# A nanobody against a DUF3168 domain-containing protein

The starting design is a 125-residue nanobody (VHH), and the prediction cannot say with confidence how it sits on its target, a DUF3168 domain-containing protein from Sphingorhabdus.

Starting design: EVQLVESGGGLVQPGGSLRLSCAASGFLISDNTMSWVRQAPGKGLEWIGRITRSGRTVYNPSLKSLVTISRDNSKNTLYLQMNSLRAEDTATYYCAKRRTPDDDDSGSRGGFEYWGQGTTVTVSS

Target: MTRQIKSRSLVRALQALLPQARIAILHERPWHSLTFSGAQICLSVALPVTAAEQRSAVAQLLEDHEFSLPSQLVADIAITETAIFDGQYRLIIDALLLED

Modelled complex:
């Protein structure tokens, strides 16, 4: 049966935050440390190339945003790679979701 | 080597305040998002909040009115100020940092990989 998608609420929140973005889940991994339960989420985000002129503002927006997700907390979110390719500003975003 | 050492825990009366410290070495806290988490006896871990590289704070909504995260970059030290403490705030408090990505990894290791030993806060009358 279809695998549970833990990142659905995060993708929705990111889409609302970045309306012009095209967002795809690259992978989800169960994440466990000591007693934390959650998931490591890797996303690709493609923005119009003009967004690269505001790369610091985009990064700050993502890092500083106070996400409100059902049954999940965004404990960490960071841009780990960027590129300009095929007329787009492309980001790889890494996030840690903790389940409530 | 990355090290995180929490301190400042102890016994405190309900309604009191306490400031916890997390001394970091092996990296600059100003270059990293830093987090506080806690674990009450017999309970799961609870994320308290984070301070981003830009210095902005993001909090667990249920704790937002009770805590303040700050840092002193010149001392490479993270702080957690707690006010109006209640018995339910009794816990071991940890600071945390995620692992730095390397070239052989996808750079997607955004989880908390480095922890201190914790400092214990007991709120009791």

All structures and binding effects here are computed, and confirming them would take experiments. Residues are numbered sequentially along each chain, not by an antibody scheme. Each variant is made from and compared with the working design, the best one so far.

## The CDR2 region

R53K swaps binder Arg53, whose partners are uncertain, for lysine. According to the structural model, the edit decreases binding. The positive charge survives, but neither design has a trustworthy placement, so contacts cannot explain the difference.

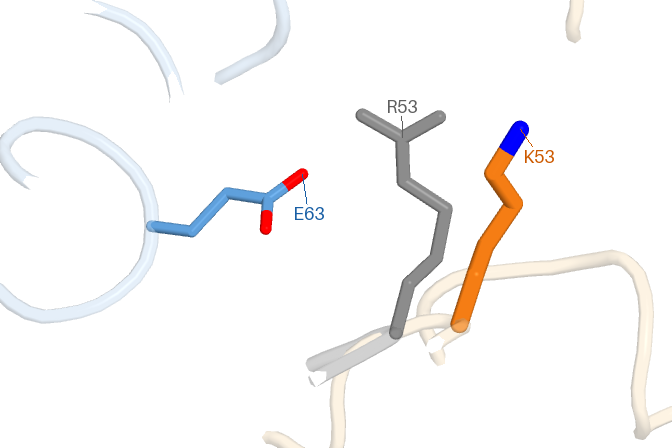
R53K near target Glu63, with the old side chain in gray, the new one in orange and target residues in blue. In every panel, a dashed line is a polar contact in that particular model; only those that persist from model to model count as bonds in the text.

R50W puts a bulky aromatic ring in place of binder Arg50, which also has no assignable partners. The variant shows reduced predicted binding. Its position remains unresolved, leaving open whether lost charge or added bulk is responsible.

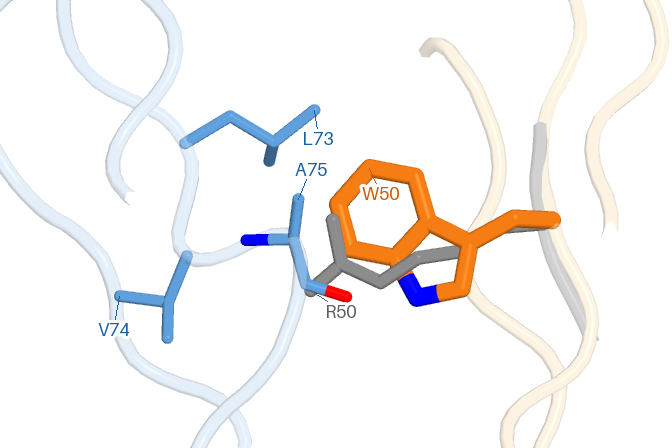
R50W near target Leu73, Val74 and Ala75, with the old binder laid onto the new pose.

R50A and E113M shorten the same arginine and replace Glu113 in the binder's CDR3, again with no reliable contacts to go on. In the model, the pair renders the binder less sticky toward the target. No clear binding mode emerges to explain this, and the start remains the working design.

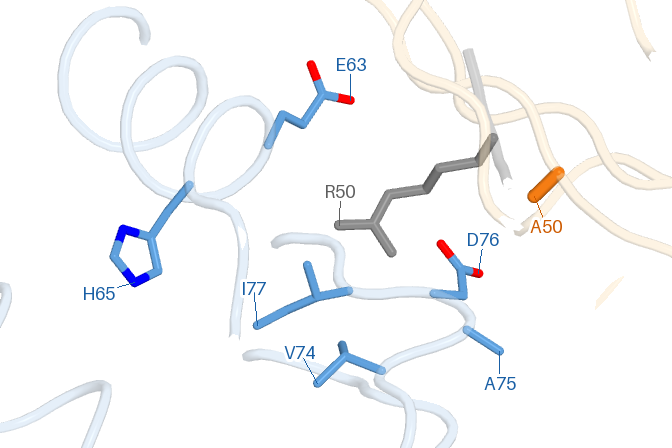
R50A near target Val74, Ala75 and Asp76.

V58I adds one carbon to binder Val58, whose contacts are equally uncertain. Against the target, this variant is predicted to perform far better than the working design. The complex is now well defined, with binder Ile58 resting against target Asp64 and Glu66. Even acidic side chains have nonpolar carbons, and isoleucine may reach them better than valine does. V58I is carried forward.

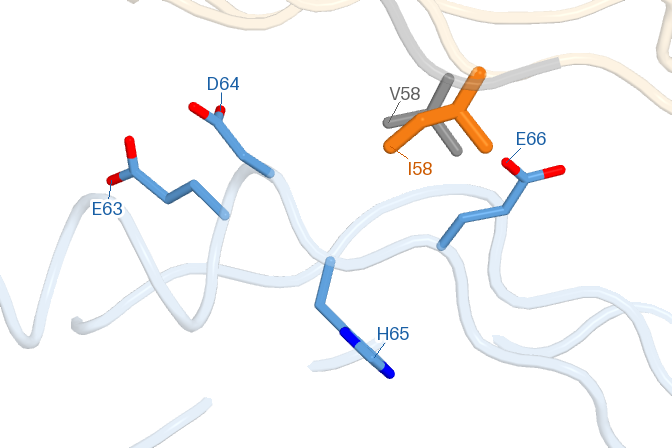
V58I beside target Asp64 and Glu66.

R50K and T52V alter two polar residues. Binder Arg50 hydrogen-bonds to the backbone of target Val74 and Ala75 and lies against Ala75 and Asp76, while binder Thr52 hydrogen-bonds to target Asp64. Together, the edits are expected to weaken the complex greatly, and the binder can no longer be placed reliably. Lysine lacks arginine's broad, flat array of hydrogen-bond donors, and valine lacks threonine's hydroxyl, so either loss could be responsible.

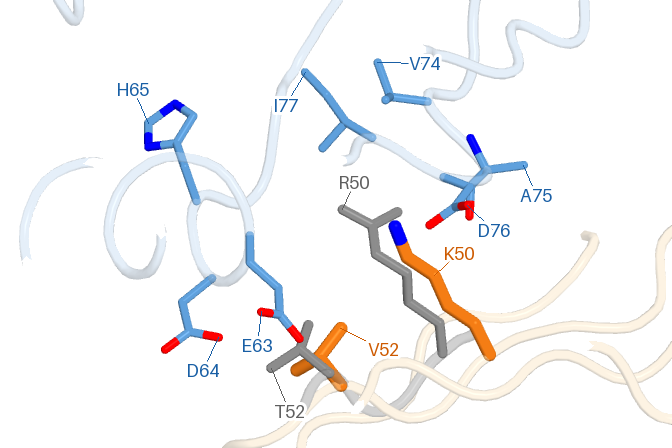
R50K and T52V near target Asp64, Val74, Ala75 and Asp76.

## Around the target's acidic strands and helix

R98S shortens Arg98 in the binder's CDR3, which forms salt bridges with target Asp76 and Asp94 and presses against Asp76 and Leu96. The predicted effect on binding is roughly neutral. Serine only grazes target Asp76, the binder shifts, and its Arg50 loses its packing against that aspartate. The shift may compensate for the missing salt bridges, a reminder that a convincing contact can be dispensable. The working design keeps Arg98.

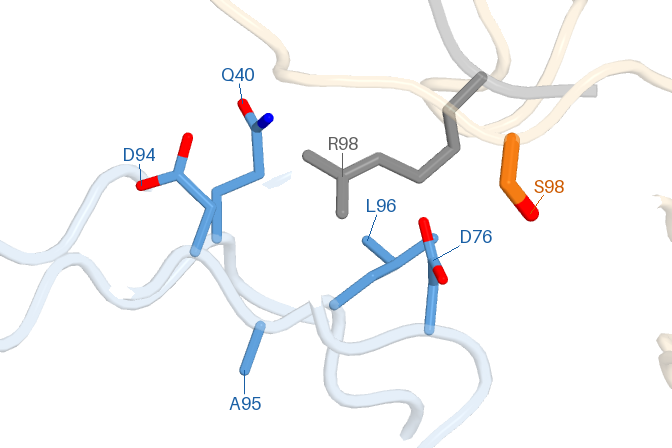
R98S near target Asp76, Asp94 and Leu96.

R53N and R109S remove two binder arginines: Arg53 forms a salt bridge with Glu63 on a target helix, while Arg109 only brushes target Gln40. According to the structural model, the pair sharply decreases binding. Binder Asn53 hardly reaches target Glu63, and binder Ser109 skims target Arg29 and Gln40. The lost salt bridge is the likelier cause, although neither edit is tested alone.

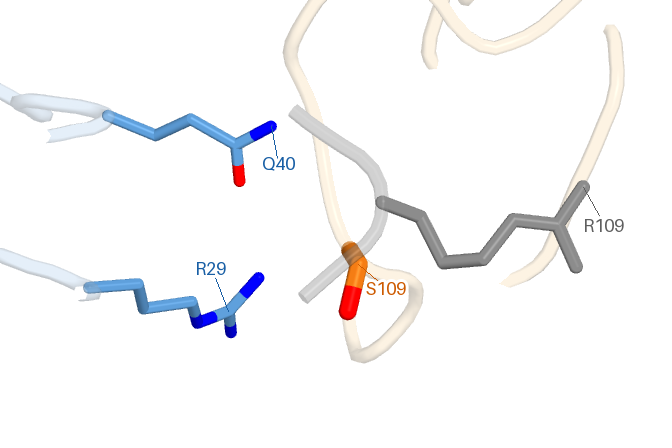
R109S near target Arg29 and Gln40.

T52R replaces binder Thr52, the hydrogen-bond partner of target Asp64, with a long, positive side chain. The variant shows greatly reduced predicted binding and has no dependable placement. Arginine can pair with aspartate in principle, but this site probably needs a small polar group at just the right distance.

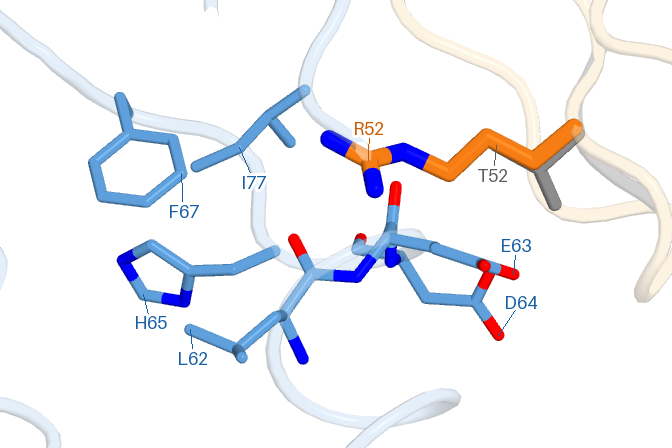
T52R near target Glu63, Asp64 and His65, with the variant laid onto the earlier design's pose.

S35G and R98F change binder Ser35, a CDR1 residue in light contact with target Ala75, and binder Arg98, the partner of target Asp76 and Asp94. In the model, these edits render the binder less sticky. Its Gly35 has no consistent contact, while its Phe98 lies against target Ala75, Asp76 and Leu96. Binder Arg99 gains a salt bridge to target Asp94, but binder Ser54 and Gly110 lose their respective contacts with target Gln60 and Gln40. Since serine is tolerated at position 98, lost charge alone is an unlikely explanation. The ring's bulk or glycine's flexibility may disturb the fit.

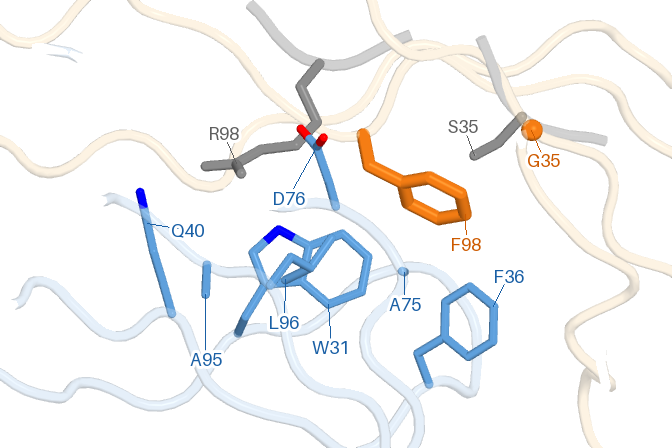
R98F and S35G near target Ala75, Asp76 and Leu96.

## CDR3 and the surface around target Gln40

S108Q lengthens binder Ser108, which has no lasting contact with the target. The variant is predicted to perform about on par with the working design. Glutamine finds no partner either, which probably explains the indifference, and the edit is set aside.

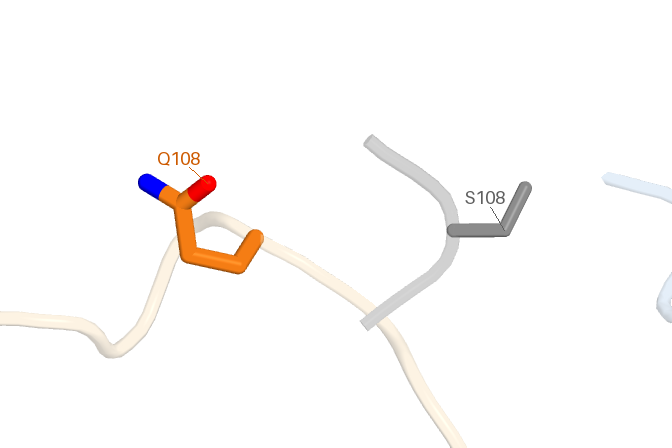
S108Q with the old binder laid onto the new pose and no target residue close enough to draw.

G111V and F112Y alter neighboring binder residues: Gly111 grazes target Trp31 and Leu96, and Phe112 nestles against target Phe36, Ala75 and Leu96. The pair is expected to leave the strength of the complex essentially unchanged. Binder Tyr112 has no stable contact, but binder Val111 makes a backbone hydrogen bond to target Gln40. Binder Arg98 and Glu113 also gain packing against target Ala78 and Trp31, respectively. Gains and losses may cancel, and neither edit is kept.

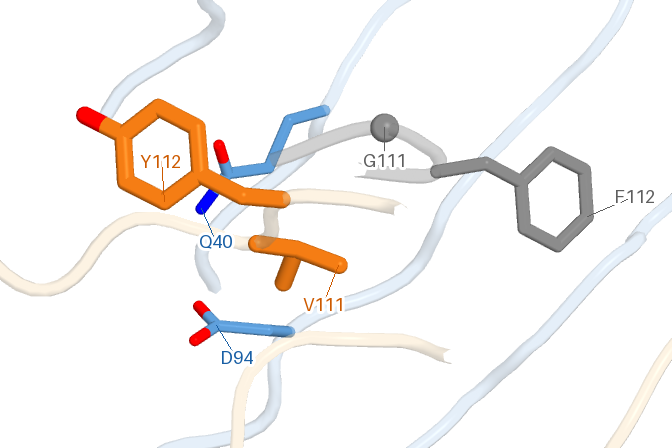
F112Y and G111V near target Gln40 and Asp94, with the old binder laid onto the new pose.

G110Y adds a ring at binder Gly110, which makes a backbone hydrogen bond to target Gln40. The computed effect on binding is about neutral. Tyrosine hydrogen-bonds to target Arg29 and lies across Arg29, Trp31 and Gln40. These contacts may only repay the loss of glycine's backbone bond and flexibility, and glycine stays.

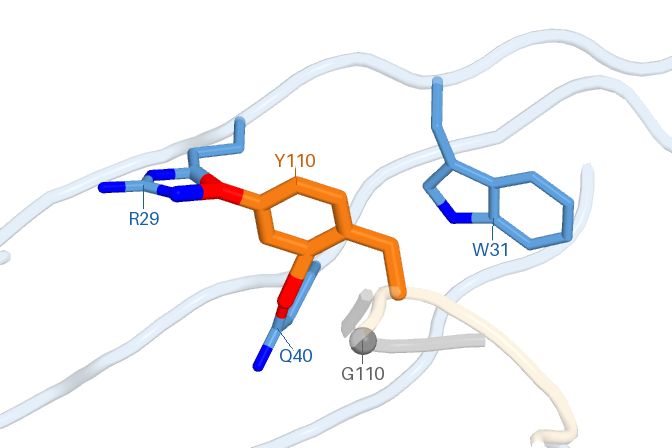
G110Y beside target Arg29, Trp31 and Gln40.

N32Y and R109P replace binder Asn32, a CDR1 residue with no regular partner, and binder Arg109, which brushes target Gln40. According to the structural model, binding is largely unaffected. The tyrosine stays unengaged and the proline just reaches target Trp31. Binder Gly110 loses its bond to target Gln40, and binder Phe112 and Trp115 come away from target Phe36, suggesting that these contacts are not essential. The working design is unchanged.

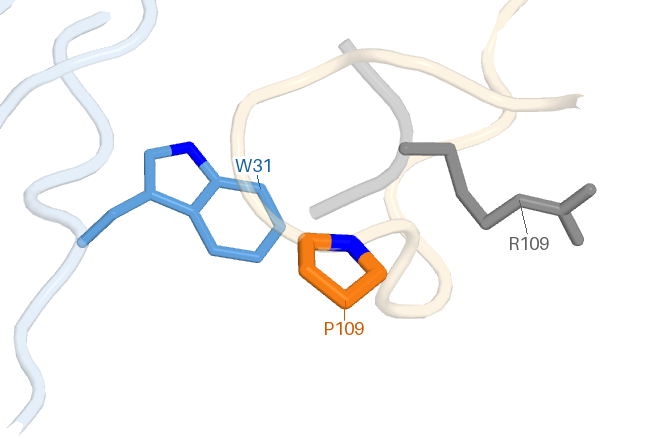
R109P near target Trp31, with the old binder laid onto the new pose.

## Charged positions across CDR2 and CDR3

I58E and R109S put an acid where binder Ile58 rests against target Asp64 and Glu66, and shorten the binder arginine that brushes target Gln40. The variant shows much poorer predicted binding, and its placement becomes uncertain. Repulsion between the new glutamate and the target's acids is a plausible cause. However, R109S is present in both this variant and the R53N one, so its share cannot be excluded.

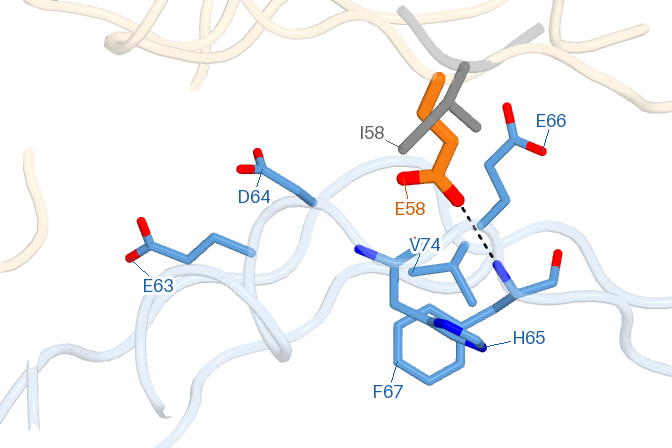
I58E near target Asp64 and Glu66.

R109P and E113A replace binder Arg109, with its light touch on target Gln40, and binder Glu113, which has no persistent contact. In the model, the pair renders the binder stickier, and both edits are carried forward. The proline skims target Arg29 and Gln40, while the alanine has no partner. Elsewhere, binder Gly44 gains a backbone hydrogen bond to target Thr35, and binder Arg98 meets target Ala78. Binder Arg50 loses its packing against target Ala75 and Asp76, and binder Gly110 its bond to target Gln40.

These contacts offer no clear explanation. Proline may stiffen the loop, and removing a negative charge may suit an acidic surface. R109P brings no evident gain alongside N32Y, which hints at a role for E113A without isolating it.

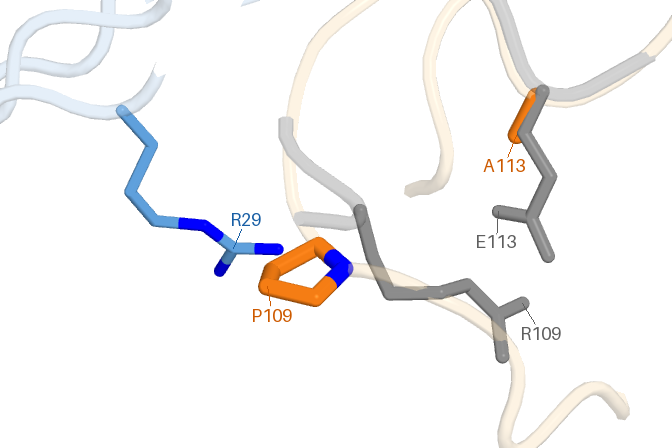
R109P and E113A with target Arg29, the old binder laid onto the new pose.

R53E reverses the charge of binder Arg53, the salt-bridge partner of target Glu63. The variant is predicted to perform far worse than the new working design, and no reliable binding mode remains. An attraction has probably become a repulsion. Since lysine also fares worse in the starting design, arginine's reach or shape may matter along with its charge.

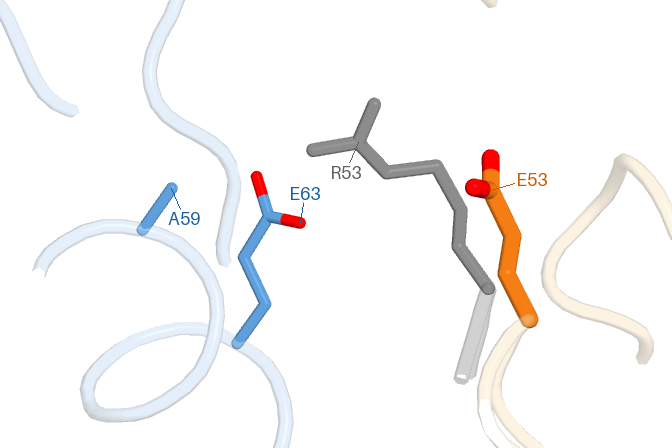
R53E near target Ala59 and Glu63.

R98E and F112L change binder Arg98, now touching target Ala78 and salt-bridged to Asp76 and Asp94, and binder Phe112, which leans on target Leu96. The edits are expected to weaken the complex severely, and the model cannot settle on a placement. Earlier variants tolerate losing either residue's contacts, so the likelier problem is a glutamate facing the target's aspartates, though leucine may contribute.

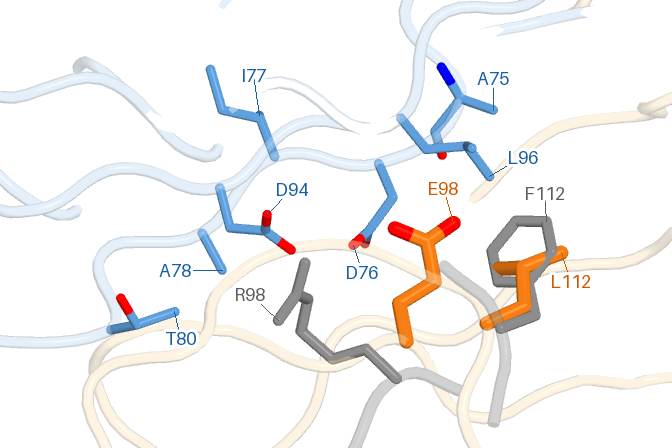
R98E and F112L near target Asp76, Asp94 and Leu96, with the variant laid onto the earlier design's pose.

## The whole interface

The best design in the series carries V58I, R109P and E113A. It is predicted to bind far better than the start, with a confidently modelled interface.

Final design: EVQLVESGGGLVQPGGSLRLSCAASGFLISDNTMSWVRQAPGKGLEWIGRITRSGRTIYNPSLKSLVTISRDNSKNTLYLQMNSLRAEDTATYYCAKRRTPDDDDSGSPGGFAYWGQGTTVTVSS

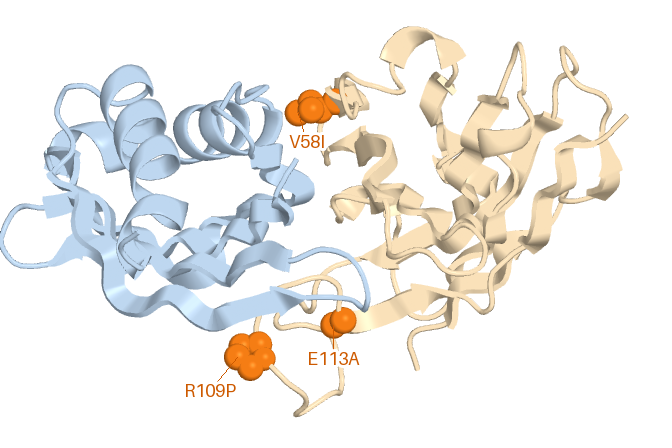
The final complex, with the target in pale blue, the binder in pale orange and the side chains changed by V58I, R109P and E113A as orange spheres.

The predictions favor a binder whose CDR2 fits the acidic patch of target Glu63, Asp64 and Glu66. That means arginine at binder position 53, a small hydrogen-bonding threonine at 52 and isoleucine at 58, with arginine at 50 to reach the backbone of target Val74 and Ala75. Binder Ser54, Arg56 and Lys64 also engage the acidic patch, while framework Leu45, Trp47 and Pro61 cover a hydrophobic surface formed by target Phe36, Leu73, Ala75 and Leu98. No variant tests these supporting residues.

In the binder's CDR3, the predictions favor Pro109 together with Ala113 and tolerate several other substitutions, including serine for Arg98 despite its salt bridges. They disfavor the replacements tried at binder positions 50, 52 and 53. They also argue against acids facing the target's own, directly at binder position 53 and, on the evidence of paired edits, at 58 and 98.